Substitutions in a nanobody against a phage tail assembly chaperone

The surface this nanobody covers is largely helical, a patch of leucine and methionine side chains with aspartates, a glutamate and a short loop alongside. It belongs to a Micrococcales protein annotated as phage tail assembly chaperone protein, E, or 41 or 14, and the sequence used may be a single domain of it.

Target: MTTSTPAKKTMGPKRKGKKQYAQVTFPFEGFEGDFTLPKISTIPIGILAGLDEGEMAKFGKFLDEYAPGTSEAFLDLDSDELGDFMKAWSEAGGDNTPKSSN

Starting nanobody: QVQLVESGGGLVQAGGSLTLSCVASGRVSSLLKVGWFRQAPGKEREFVAAINWILGIINYADSVKGRFTISRDDAKNTVYLQMNSLKPEETAVYYCAAFKYFSKASDPSKADYWGQGTQVTVSS

The structures are computed rather than measured, so read every effect on binding as a prediction. Numbering runs sequentially along each chain and follows no antibody scheme. Each candidate is built on, and compared with, the best design so far, called the reference, and substitutions are always in the binder.

We begin with isoleucine 54 to tyrosine in CDR2, where the isoleucine rests on the target's Met86 and Lys87. The candidate is predicted to bind more tightly and becomes the reference. Tyr54 has the same partners, and its broad ring probably covers their long side chains better. Nearby, binder Leu55 now meets target Leu51, and binder Asn59 hydrogen-bonds to target Asp52.

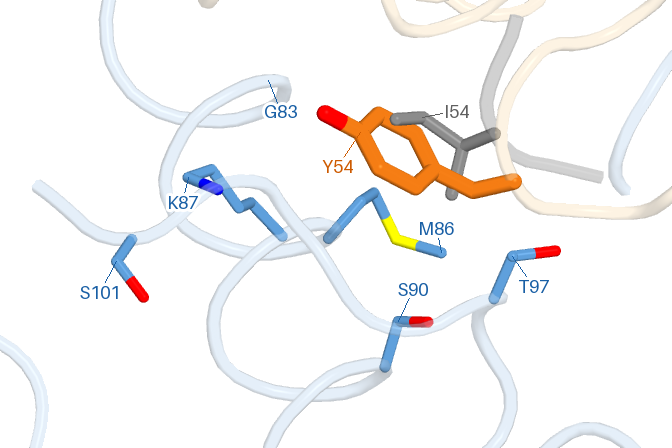
Isoleucine 54 (gray) to tyrosine (orange), with target residues including Met86 and Lys87 in blue. Dashes in these pictures mark polar contacts in a single prediction; a bond that most other predictions lack is treated as absent in the text.

Tyrosine 54 to valine takes that ring off target Met86 and Lys87, and comes with serine 106 to asparagine at a CDR3 position with no steady contact. The modelled interaction gets much weaker. Val54 reaches only Met86, and Asn106 finds no lasting partner. Reduced coverage of the helix is a plausible cause, though the two effects cannot be separated.

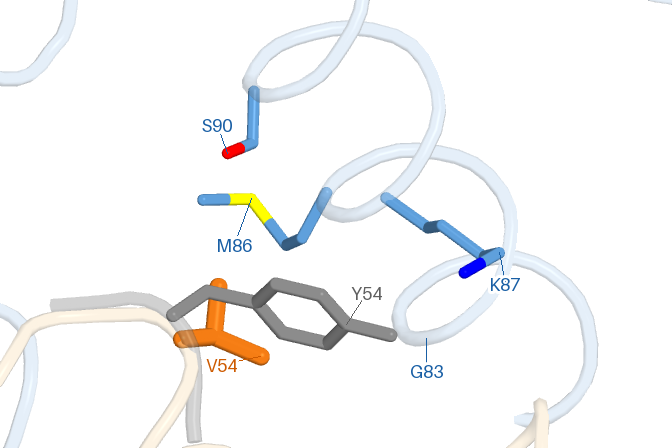
Tyrosine 54 to valine, beside target Met86 and Lys87.

Another candidate pairs tyrosine 54 to alanine, over the same target residues, with lysine 104 to isoleucine, where the lysine forms a salt bridge with target Glu53. It is a poorer predicted binder. Ala54 touches Met86 but not Lys87, and Ile104 lies against Glu53 with no charge to offer. Either loss could matter, and the contacts do not explain why this pair costs less than the previous one.

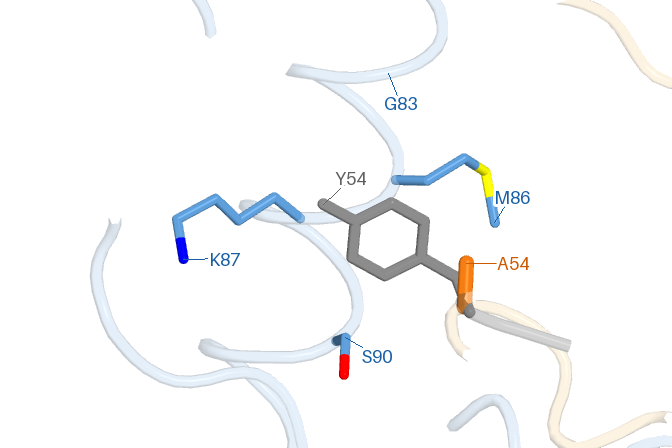
Tyrosine 54 to alanine, beside target Met86 and Lys87.

Leucine 55 to histidine changes a CDR2 residue lying against target Leu51 and Asp52. The result is far inferior by the score. His55 contacts target Ile40 and Leu48 and hydrogen-bonds to Asp52, but that aspartate loses its salt bridge with binder Lys33 and its hydrogen bond with binder Asn59. The new polar contact seems a poor exchange for the arrangement it disturbs.

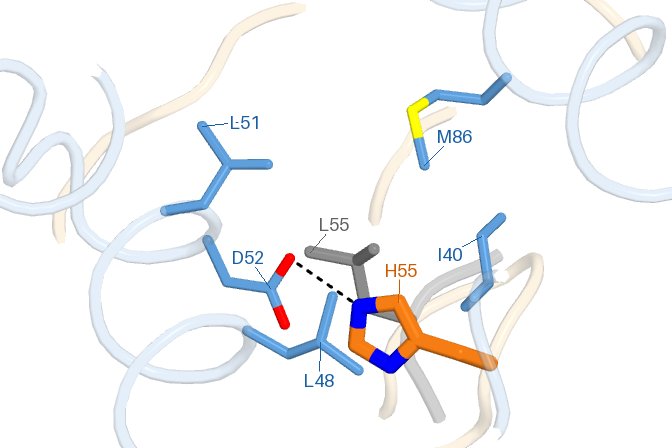
Leucine 55 to histidine, among target Ile40, Leu48, Leu51 and Asp52.

In CDR3, serine 103 to asparagine replaces a residue whose backbone hydrogen-bonds to the backbone of target Asp52. The substitution is predicted to be tolerated, with no real change, and the reference stays. Asn103 makes the same bond, which makes sense for a contact that does not use the side chain.

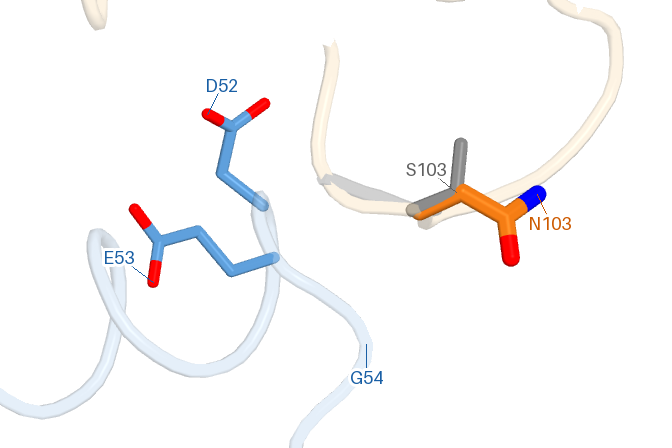
Serine 103 to asparagine, near target Asp52, Glu53 and Gly54.

Isoleucine 57 to alanine shortens a CDR2 side chain that spans target Ile45, Leu48, Ala49 and Asp52. This candidate is predicted to bind more weakly. Ala57 keeps only Asp52, so the likely cost is the hydrophobic helix face left uncovered. Binder Lys100 and Tyr101 also lose some of their packing.

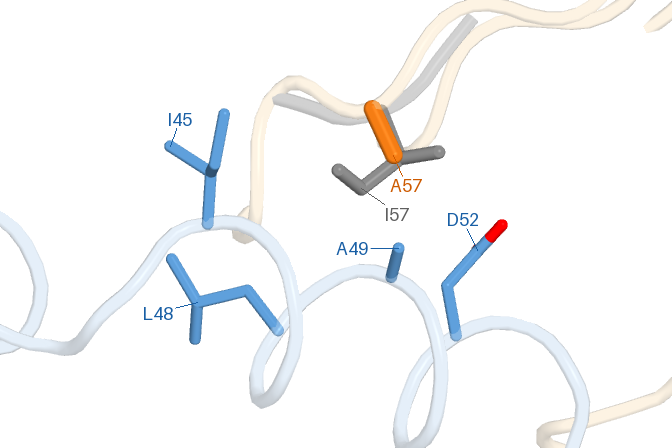
Isoleucine 57 to alanine, facing target Ile45, Leu48, Ala49 and Asp52.

On that same helix face, isoleucine 57 to valine is combined with serine 103 to asparagine, at the backbone contact with target Asp52. The modelled interaction is about as strong as before, and neither substitution is kept. Val57 gives up target Ile45 but holds Leu48, Ala49 and Asp52, while Asn103 preserves the backbone bond. Set beside alanine, this suggests that covering Leu48 and Ala49 matters more than reaching Ile45.

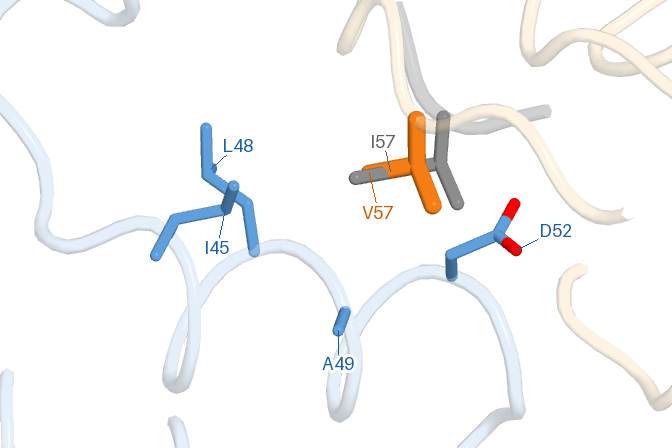
Isoleucine 57 to valine, facing target Ile45, Leu48, Ala49 and Asp52.

Leucine 55 to methionine puts a longer hydrophobic chain where the leucine meets target Leu51 and Asp52. It is inferior by the score. Met55 retains both partners and adds target Leu48 and Met86, yet binder Asn59 loses its bond to Asp52, and CDR3 loses packing against target Asp78 and Ser79. The extra reach may come at the expense of how the rest of the nanobody sits.

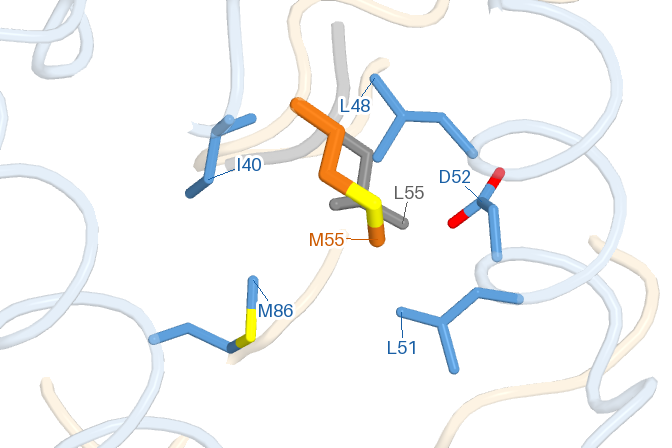
Leucine 55 to methionine, among target Leu48, Leu51, Asp52 and Met86.

Leucine 55 to phenylalanine comes together with phenylalanine 102 to histidine. Both original residues touch target Leu51 and Asp52, and Phe102, in CDR3, also reaches target Met56, Leu82 and Met86. The pair is predicted to be severely damaging. Phe55 adds target Ile40, Leu48 and Met86, whereas His102 keeps only Leu51 and Asp52. A polar ring probably suits this hydrophobic patch poorly, although the bulk at position 55 may share the blame.

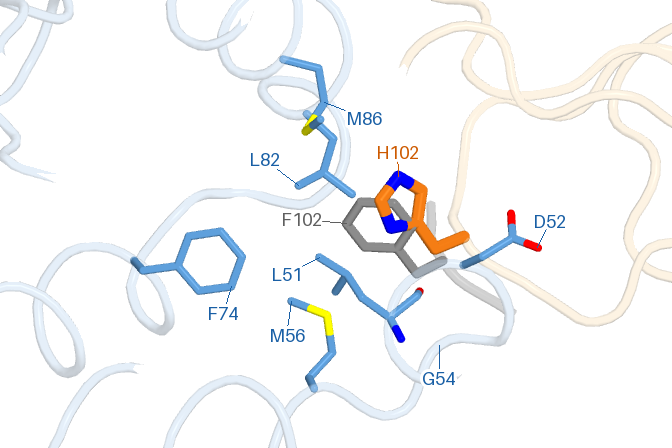
Phenylalanine 102 to histidine, with target Leu51, Met56, Leu82 and Met86.

Tyrosine 54 to lysine exchanges the ring on target Met86 and Lys87 for a flexible, charged chain. The modelled interaction gets weaker. Lys54 touches both residues and hydrogen-bonds to the backbone of target Gly83, but elsewhere the losses include the salt bridge from binder Lys100 to target Asp80. Length alone appears insufficient, and a positive charge beside Lys87 may be unfavorable.

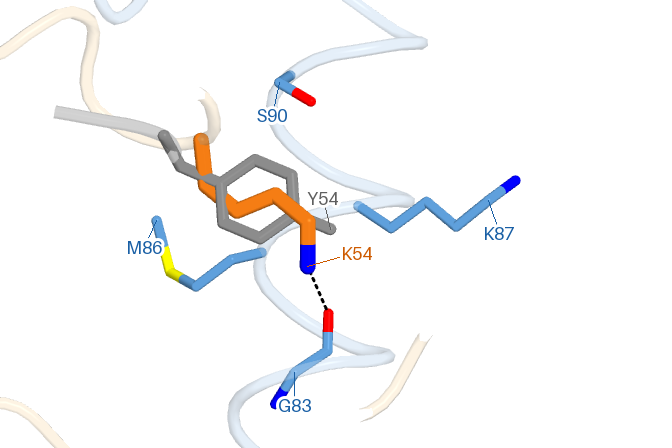
Tyrosine 54 to lysine, beside target Gly83, Met86 and Lys87.

Leucine 55 to asparagine and phenylalanine 102 to isoleucine again alter the residues that share target Leu51 and Asp52, including the ring that extends to Met56, Leu82 and Met86. This is a much poorer predicted binder. The nanobody cannot be placed reliably on the target, so there are no new contacts to interpret. Losing hydrophobic bulk at both positions may leave too little to seat it.

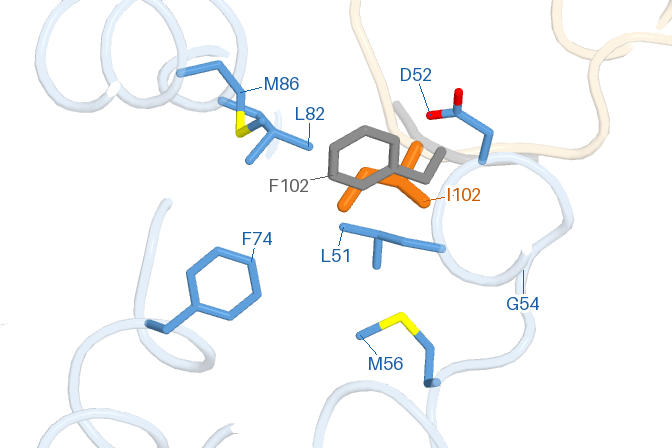
Phenylalanine 102 to isoleucine, with target Leu51, Met56, Leu82 and Met86.

Serine 103 to tyrosine places a large ring at the backbone contact with target Asp52. By the score it is about level with the reference, which is retained. Tyr103 only grazes target Asp52 and Glu53, suggesting that side chains here have room but little to do.

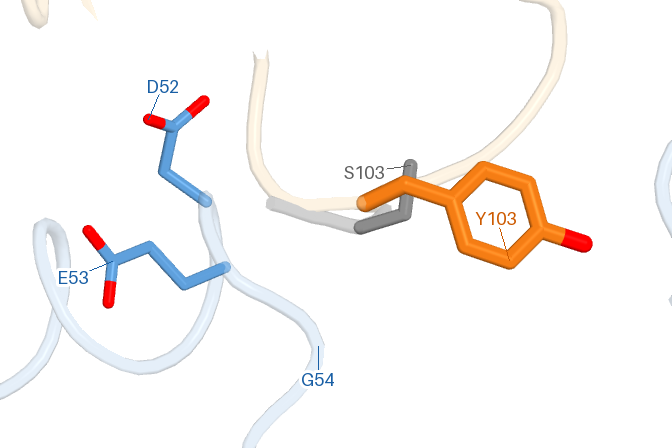
Serine 103 to tyrosine, near target Asp52, Glu53 and Gly54.

In CDR1, leucine 32 to isoleucine moves the branch point of a side chain lying on target Leu82 and Met86. The substitution is predicted to be advantageous and joins Tyr54 in the reference. Ile32 touches the same residues, so the contacts do not explain the gain. Its shape may simply fit them a little differently, or steady the loop.

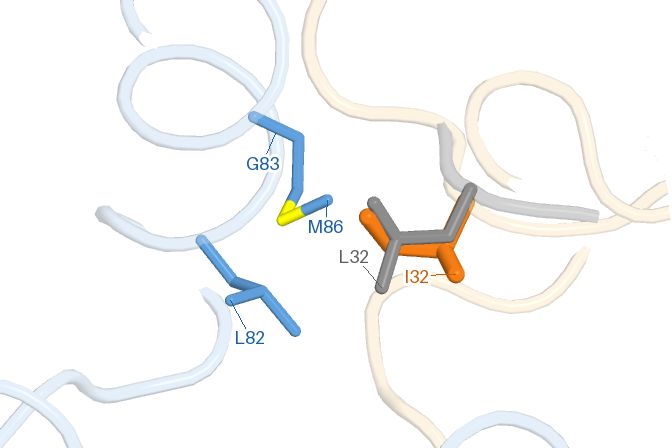
Leucine 32 to isoleucine, against target Leu82, Gly83 and Met86.

Tryptophan 53 to leucine, at a CDR2 position without steady target contact, is paired with serine 103 to asparagine, at the backbone bond to target Asp52. The candidate is superior by the score, and both substitutions are carried forward. Leu53 also has no lasting partner, Asn103 keeps the bond, and binder Lys104 gains packing against target Glu53. Since Asn103 alone was neutral on an earlier reference, an indirect effect of Leu53 on CDR2 is plausible, but Leu53 is not tested by itself.

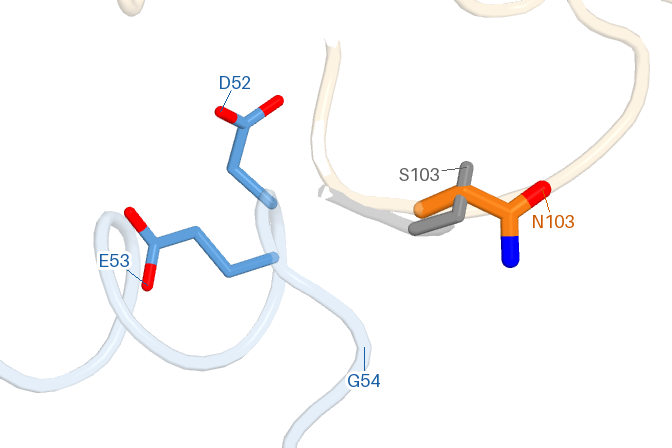
Serine 103 to asparagine, shown with target Asp52, Glu53 and Gly54.

Serine 29 to alanine and isoleucine 32 to serine both fall in CDR1, where Ser29 hydrogen-bonds to target Asp84 and Ile32 covers target Leu82 and Met86. The candidate is predicted to bind far more weakly. Neither new residue holds a contact, the nanobody shifts, and its Arg27 loses its links to target Asp80 and Asp84. CDR1 appears to lose its footing, through either substitution or both.

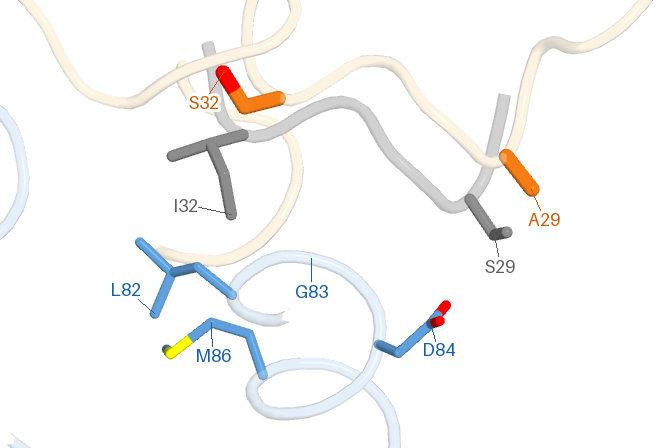
Isoleucine 32 to serine and serine 29 to alanine, near target Leu82, Asp84 and Met86.

Leucine 55 to proline replaces the side chain on target Leu51 and Asp52 with a compact ring. The modelled interaction gets much weaker. Pro55 leaves both partners and touches only target Leu48, and its constrained backbone may also distort CDR2. Together with histidine and methionine, this points to a site that needs leucine's shape as well as its hydrophobicity.

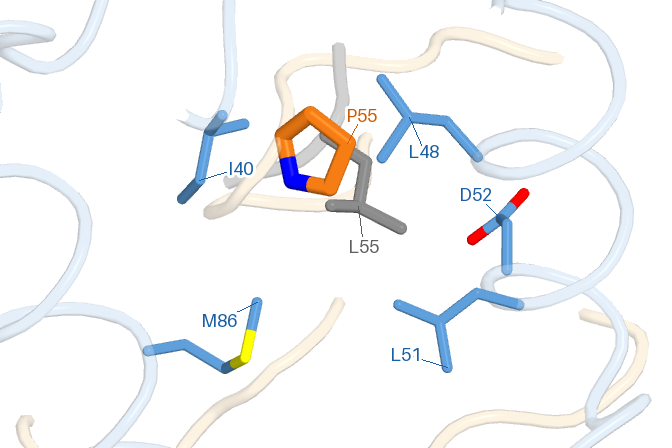
Leucine 55 to proline, among target Leu48, Leu51 and Asp52.

The best design overall carries leucine 32 to isoleucine, tryptophan 53 to leucine, isoleucine 54 to tyrosine and serine 103 to asparagine. It is a far better predicted binder than the starting nanobody, and its interface is modelled with confidence.

Final nanobody: QVQLVESGGGLVQAGGSLTLSCVASGRVSSLIKVGWFRQAPGKEREFVAAINLYLGIINYADSVKGRFTISRDDAKNTVYLQMNSLKPEETAVYYCAAFKYFNKASDPSKADYWGQGTQVTVSS

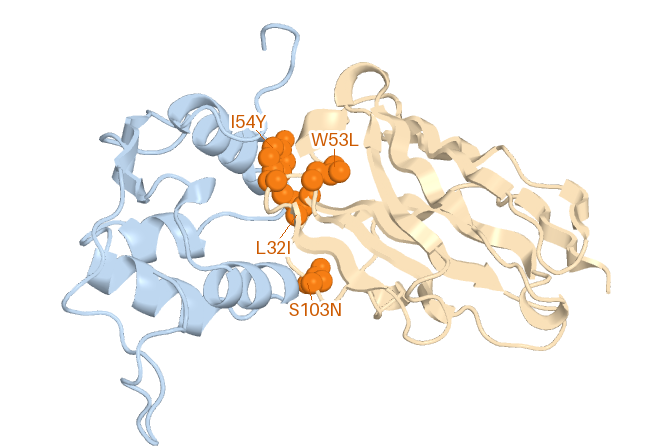
The final complex, with the target pale blue, the binder pale orange and the side chains that differ from the start as orange spheres.

The predictions favor a binder that covers the target's hydrophobic helix faces with closely fitting side chains. That means phenylalanine at binder position 102, spanning target Leu51, Met56, Leu82 and Met86, with isoleucine at 32 on Leu82 and Met86, tyrosine at 54 over Met86 and Lys87, and leucine at 55 against Leu51. Position 57 needs a branched aliphatic residue, isoleucine or valine, that reaches target Leu48 and Ala49.

Around this core, the favored design gives the target's acidic residues polar partners. Binder Lys33, Asn52, Asn59 and the backbone at 103 engage target Asp52, binder Arg27 and Ser29 meet target Asp84, and binder Lys100 pairs with target Asp80, although most of these contacts are not tested directly. Position 103 accepts quite different side chains, and leucine serves at 53 without steadily touching the target. The predictions argue against replacing Leu55, putting lysine at 54 or trimming 57 to alanine and, less certainly because they come from paired substitutions, against small residues at 54 and polar ones at 32 or 102. Added contacts at one position are no advantage in these models if they unsettle the network around target Asp52.